User: Which surface of this Burkholderiales cupin does the antibody Fv cover?
Target: MDIEAFKRKLIADGYLEIVEKTIEPNHVIDLHSHPYDVRALVLAGSATIACSGEAPRVYQAGDILEVEAGREHTEHYGPDGYSFLVGRRHRG
Starting Fv: VH: EVQLVESGGGLVKPGGSLKLSCAASGFTFSKYVLSWVRQSPEKRLEWVAEVTALLGLTYYPDTLTGRFTISRDNAKNTLYLEMTSLRSEDTAMYYCASEKNGREYWGQGTLVTVSA VL: DIVMTQSPSSLAVSVGEKVTMSCRSSQSLLDDFDGNLDLAWFQQKPGQSPKMLIYWASKRASGVPDRFTGSGSGTDFTLTISSVQAEDLAVYYCKQTLLGVTFGGGTKLEIK

This is the structural model for those sequences.
Amino acid sequence: MDIEAFKRKLIADGYLEIVEKTIEPNHVIDLHSHPYDVRALVLAGSATIACSGEAPRVYQAGDILEVEAGREHTEHYGPDGYSFLVGRRHRG
Amino acid sequence: EVQLVESGGGLVKPGGSLKLSCAASGFTFSKYVLSWVRQSPEKRLEWVAEVTALLGLTYYPDTLTGRFTISRDNAKNTLYLEMTSLRSEDTAMYYCASEKNGREYWGQGTLVTVSA
Amino acid sequence: DIVMTQSPSSLAVSVGEKVTMSCRSSQSLLDDFDGNLDLAWFQQKPGQSPKMLIYWASKRASGVPDRFTGSGSGTDFTLTISSVQAEDLAVYYCKQTLLGVTFGGGTKLEIK
């Protein structure tokens, strides 16, 4: 897991808005979607992400999360918070 | 108590270079996003640079890319701004700021004057 | 870039009066990653550096008196001072941090 390699791959795949983000412990985001593709590398903490039509999955440090544009999902962040490096890719 | 103390400002000729420092105390420096913001003589505030907490990613407004470099030294609790190719419009009070979970703290500023 | 527009540019009121001032953004400041509004208010008293009053549109920073209230959503935000005090003489700035960082032009509050 090489942070610079992950970042270069984001750029190569069109995820040009790259942000480091930290979420407070136990935060919850109800069902929603966004108009862009998201790819994130988890840096610390944990989150449970439930996309429509899929079973909930727990993401921890080292895991890669992807959620495509328009995909509805919920987010439940763990007791230690959650930090990630995330790229947004806008569709056409 | 949270403290941010900027230094390194002064008078410099156009085309010159200057390196600003910001010494921090009273908080866990490595956990905070750090930034530089400047205020013109007309009192307009302009973000200049940002460096993130975990990965040390740097961001700049398009107009300043290539001339200014932000860096942080977590071992010394110090933030830096290296400025090159200075112009008269860079004359401003330069503030150091720290941010975590939406809450921000600012220093008292250091004055940079670019004049022939 | 997100443009931040503040109004009015200045106003003068007497101690004890209620003051409202406006900040408008060129696009929504809702941050999809955490559900917060990435809008903050700062106070700059004469001769001092800016000090944060409000973050996430409506949360008061530590030590900020209850008379300061932030409100709004989407693109329209308001700072309200319920009963102005003499020490509130300052310029007030709004700031967005959703996409880059942009400040409004400020609202100068004077005390009659």

Model: Mainly the strand carrying E20 and K21, with the neighbouring sheet and loops. Numbering is sequential along each chain; binder residues are marked VH or VL, and the rest are the target's. All structures and binding outcomes here are computed estimates, not measurements.

User: VH L55 packs against I3, E20, L43 and L85. What does VH L55I do to the interaction?

Model: It loosens the predicted interaction, so the starting design remains the parent. Isoleucine keeps the hydrophobic contacts and a backbone hydrogen bond to E20, but stops packing against E20. Branching nearer the backbone probably fits less well.

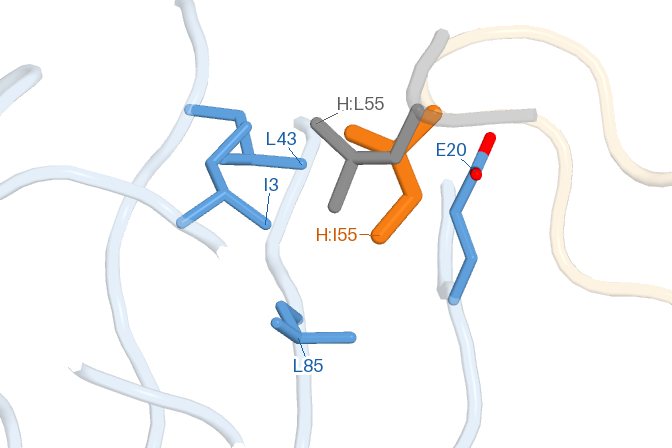
VH L55I beside I3, E20, L43 and L85, with the old side chain gray, the new orange and target residues blue. Each close-up shows one of several predicted models, with close polar atoms joined by dashes; the description keeps to bonds found in a majority of the models.

User: VL T97 has no steady target contact. How does VL T97D affect affinity?

Model: Predicted affinity hardly moves, and the parent stays. Aspartate makes no steady contact either.

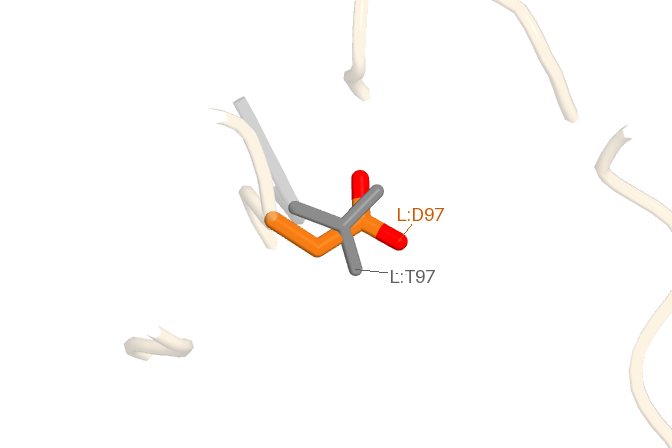
VL T97D, with no target residue close enough to draw.

User: VH N101 grazes E24. VL F33 rests against K21, V38, F84, V86 and R88, while VL D34 salt-bridges K21. Is VH N101R with VL F33W/D34E worth keeping?

Model: No, predicted binding declines sharply. The mutant has no reliable placement on the target. Three larger side chains may crowd the interface, but none can be singled out.

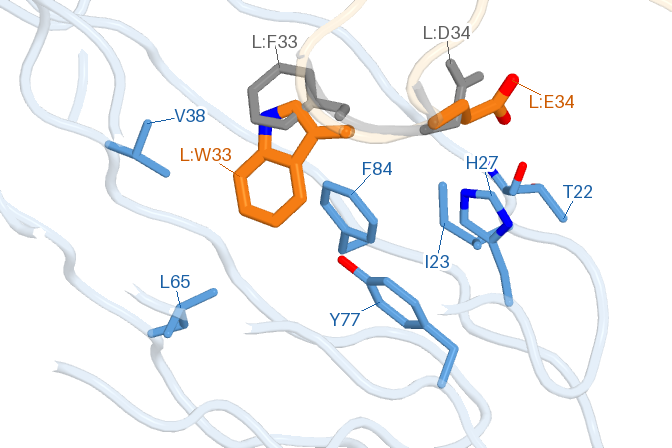
VL F33W/D34E near I23, H27, V38 and F84.

User: What does VH N101Y do to the interaction, at that same light contact with E24?

Model: It tightens the modelled interaction and becomes the parent. Tyrosine lies against T22, I23, E24 and P25, and VL D32 gains contact with P35. The broad ring likely covers surface that asparagine cannot.

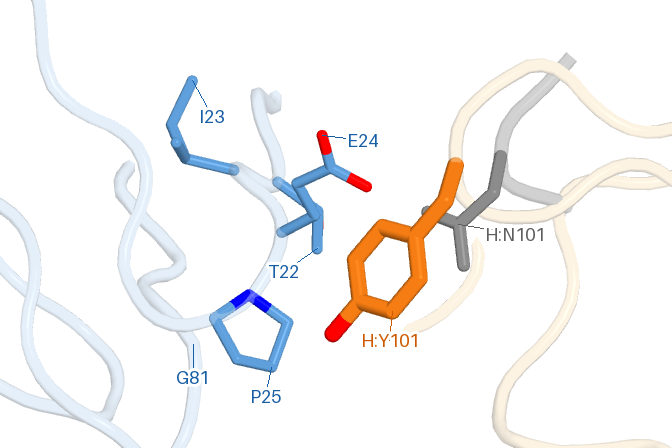
VH N101Y beside T22, I23, E24 and P25.

User: VH A53 and VH L55 make backbone hydrogen bonds to E20, VL D32 touches H34 and P35, and VL F33 sits against the sheet. What happens to affinity with VH A53S/L55K and VL D32M/F33Y?

Model: Predicted affinity falls steeply, and no dependable pose emerges, so the parent stands. Lysine among I3, L43 and L85 is a plausible culprit, though any of the swaps could contribute.

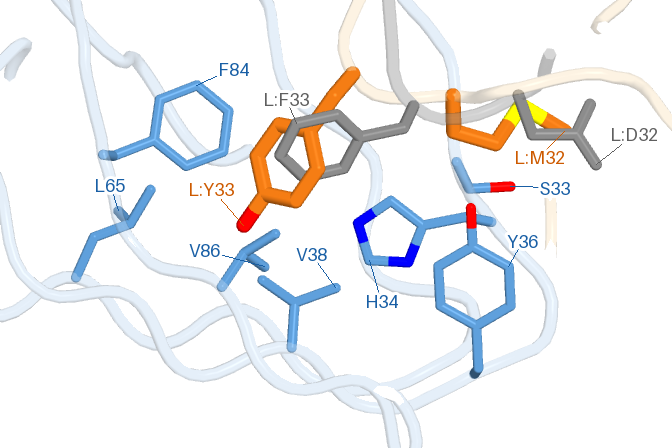
VL D32M/F33Y near H34, Y36, V38 and F84.

User: VH Y101 covers T22 through P25, and VL D34 pairs with K21 and hydrogen-bonds to H27 through backbone. Would VH Y101N with VL D34Y be worth adopting?

Model: No, modelled binding is far weaker, with no trustworthy pose. Undoing the helpful tyrosine probably costs something, and removing a charge partner for K21 may add to it.

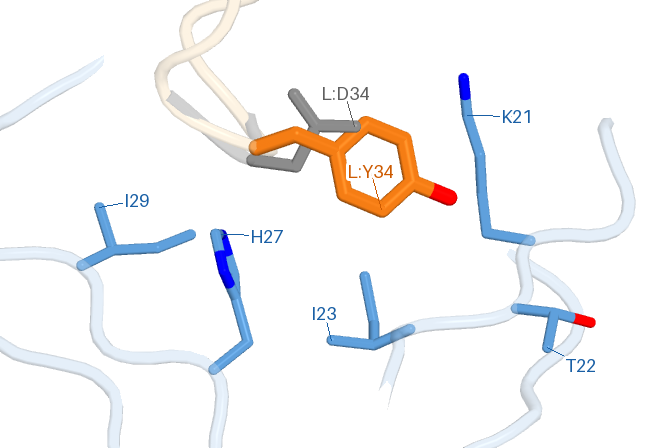
VL D34Y near K21, I23 and H27.

User: VL F33 packs against K21, V38, F84 and V86; VL L99 has no steady contact. What does VL F33D/L99K do to the interaction?

Model: The predicted interaction tightens, making this the parent. VL D33 salt-bridges K21 and R88, while VL K99 stays out of steady contact. VL D34 gains I23 and VL D32 loses P35. Charge pairing plausibly outweighs the lost aromatic packing, though neither swap is tested alone.

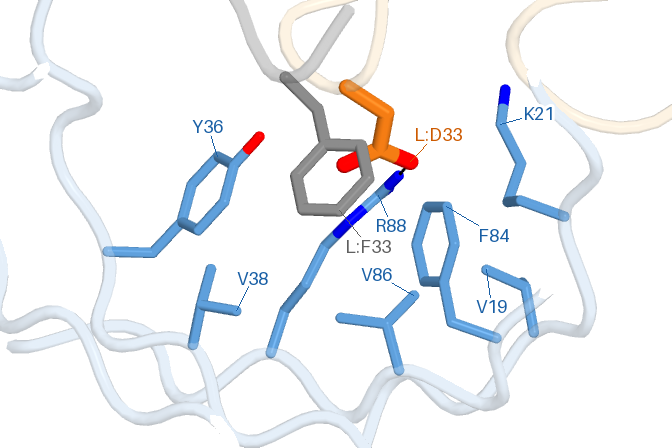
VL F33D near K21, F84 and R88.

User: VH T52 hydrogen-bonds to E20, and VL D31 salt-bridges K21. How does VH T52H with VL D31E affect affinity?

Model: It greatly reduces predicted affinity and leaves the pose uncertain, so neither swap stays. These polar contacts may need short side chains, but the two effects cannot be separated.

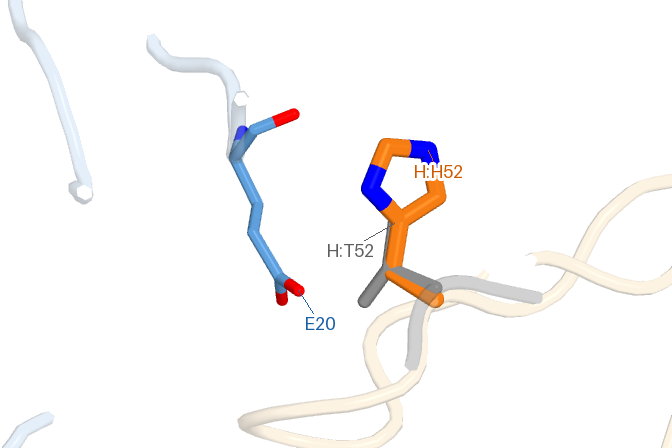
VH T52H beside E20, with the mutant overlaid on the parent's pose.

User: VL N36 only brushes H27. Is VL N36H worth keeping?

Model: Yes, computed binding improves, and this becomes the parent. Histidine packs against E24 and hydrogen-bonds to it, apparently turning a marginal position into a useful polar contact.

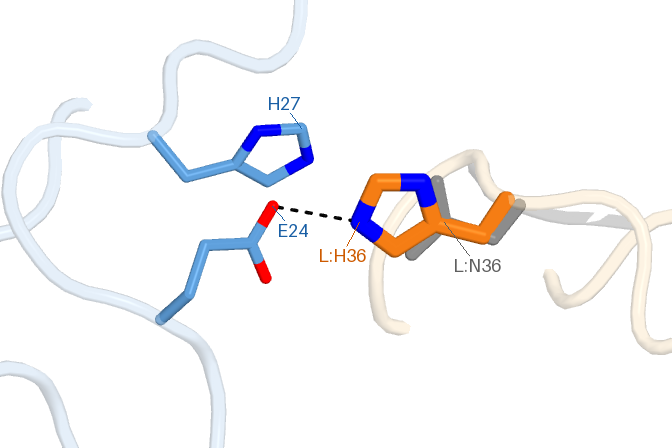
VL N36H beside E24 and H27.

User: VL D34 touches I23 and bonds to H27 through backbone, while VL H36 holds E24. What does VL D34R/H36F do to the interaction?

Model: It loosens the predicted interaction greatly, so the parent is unchanged. Arginine keeps both contacts but puts positive charge near K21. Phenylalanine rests on H27 and cannot hydrogen-bond to E24. Repulsion and the lost bond may both matter.

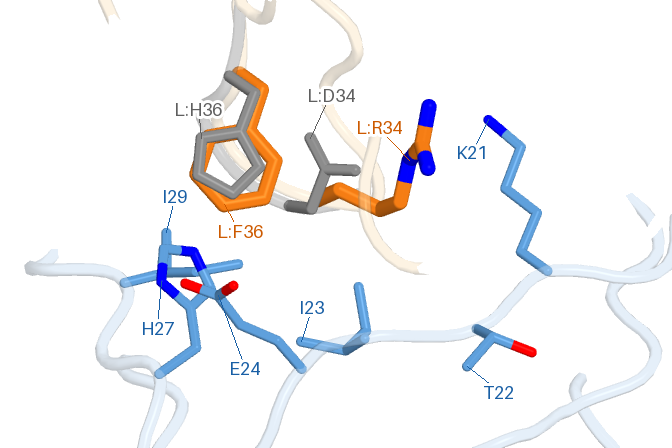
VL D34R/H36F near K21, E24 and H27.

User: VH A53 has its backbone bond to E20, VL D34 contacts I23 and H27, and VL G35 skims I29. How does affinity respond to VH A53P with VL D34S/G35Y?

Model: Predicted affinity rises, and all three swaps enter the parent. VL Y35 packs against I29 and H32, VL S34 keeps the H27 bond, and VL D33 gains F84. Proline barely reaches E20, and VH Y59 loses its hydrogen bond to the I18 backbone. The added packing may outweigh these losses, but the credit cannot be divided.

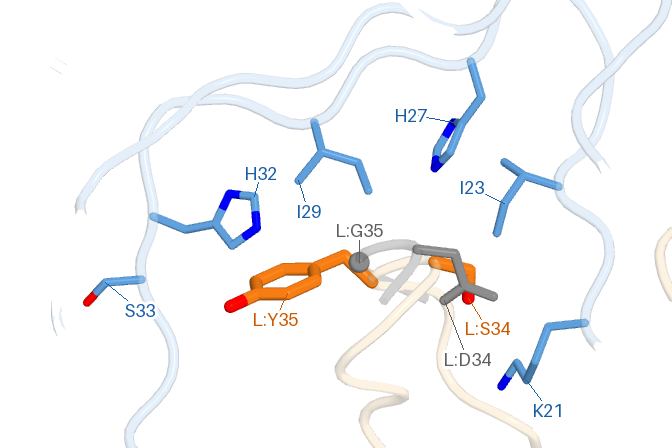
VL D34S/G35Y near H27, I29 and H32.

User: VL T97 still lacks a steady contact. Is VL T97S worth adopting?

Model: Not especially; modelled binding barely changes, and the parent stays. Like aspartate, serine finds no lasting partner there.

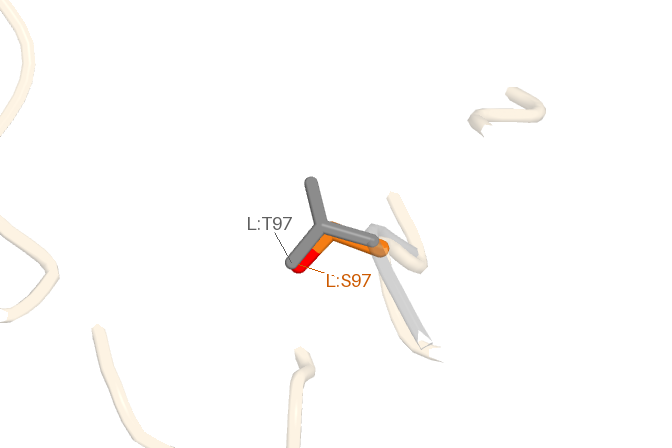
VL T97S, with no target residue near enough to show.

User: VH Y101 spans T22 through P25, and VL H36 hydrogen-bonds to E24. What does VH Y101H with VL H36K do to the interaction?

Model: The computed interaction loosens, so both are dropped. VL K36 salt-bridges E24 and touches H27, but VH H101 retains only T22 and E24. The new charge pair may not repay the lost packing on I23 and P25.

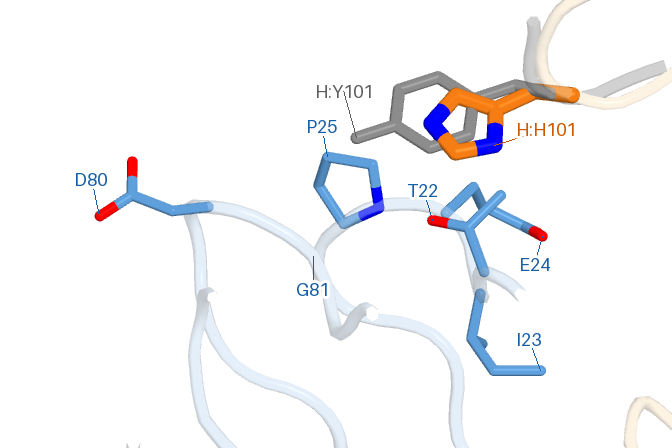
VH Y101H beside T22, I23, E24 and P25.

User: Besides that VH Y101 patch, VL S34 bonds to H27 and VL Y35 covers I29 and H32. How does VH Y101N with VL S34D/Y35G affect affinity?

Model: It reduces predicted affinity, and the parent holds. VH N101 touches only E24 and VL G35 scarcely meets I29, although VL D34 regains I23. Removing both rings likely leaves too much surface uncovered.

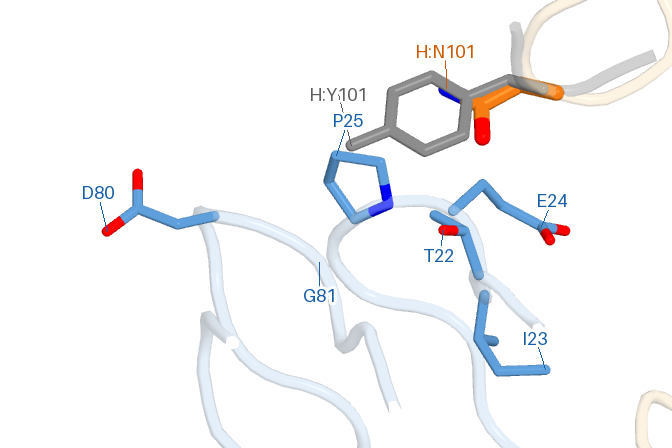
VH Y101N beside T22, I23, E24 and P25.

User: VL D33 salt-bridges K21 and R88 and touches F84, and VL Y35 lies on I29 and H32. VH K100 and VL T97 lack steady contacts. Is VH K100R with VL D33E/Y35V/T97S worth keeping?

Model: Yes, predicted binding improves, giving a new parent. VL E33 keeps both salt bridges and leaves F84 to pack against and hydrogen-bond to Y36. VL D32 trades its own Y36 bond for a backbone bond to H32 and packing on H34 and P35. VL V35 still covers I29 and H32, and the other two swaps make no steady contact. Glutamate's reach may help, but its effect is not isolated.

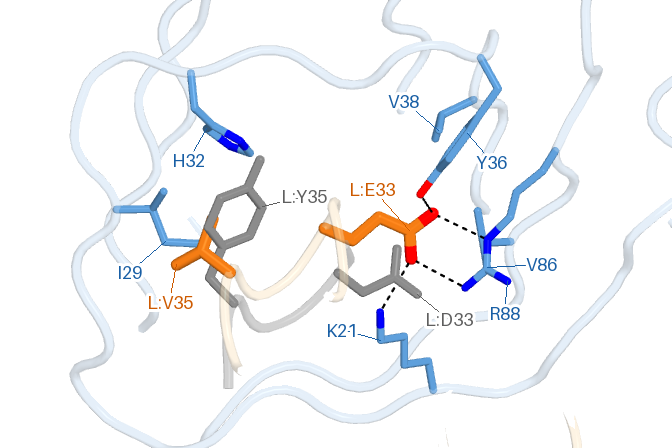
VL D33E/Y35V near K21, I29, H32, Y36 and R88.

User: Which design is best overall?

Model: That last mutant, with a confidently modelled interface and predicted binding far better than at the start. It carries VH A53P/K100R/N101Y and VL F33E/D34S/G35V/N36H/T97S/L99K.
Final Fv: VH: EVQLVESGGGLVKPGGSLKLSCAASGFTFSKYVLSWVRQSPEKRLEWVAEVTPLLGLTYYPDTLTGRFTISRDNAKNTLYLEMTSLRSEDTAMYYCASERYGREYWGQGTLVTVSA VL: DIVMTQSPSSLAVSVGEKVTMSCRSSQSLLDDESVHLDLAWFQQKPGQSPKMLIYWASKRASGVPDRFTGSGSGTDFTLTISSVQAEDLAVYYCKQSLKGVTFGGGTKLEIK

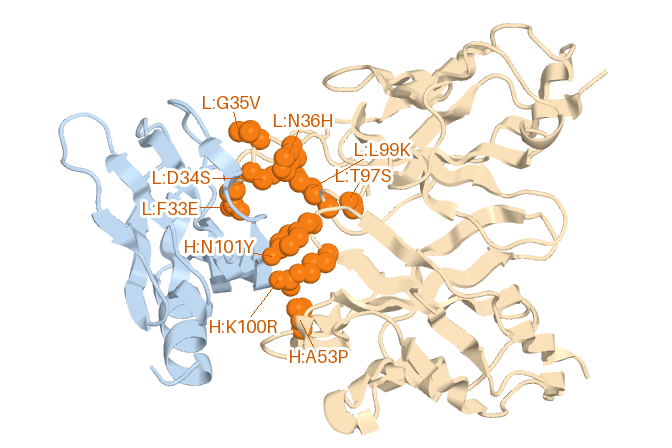
The final complex, with the target pale blue, the binder pale orange and side chains changed from the start as orange spheres.

User: What does this target want from a binder?

Model: The predictions favor hydrogen bonds around E20, from VH T52 and through backbone at VH L54 and VH L55, with leucine at VH 55 against I3, L43 and L85. They favor acids at VL 31 and VL 33 facing K21, the latter also reaching R88. Tyrosine at VH 101 and histidine at VL 36, both beside E24, have the clearest support, since each helps as a single swap. With less certainty, they favor a small residue at VL 34 and a packing side chain at VL 35 against I29 and H32.

They disfavor isoleucine at VH 55 and smaller side chains at VH 101. Combined swaps also caution against enlarging VH 52, VL 31 or VL 34, or placing positive charge near K21 or the hydrophobic patch around L43. Neither swap at VL 97 offers a predicted gain on its own.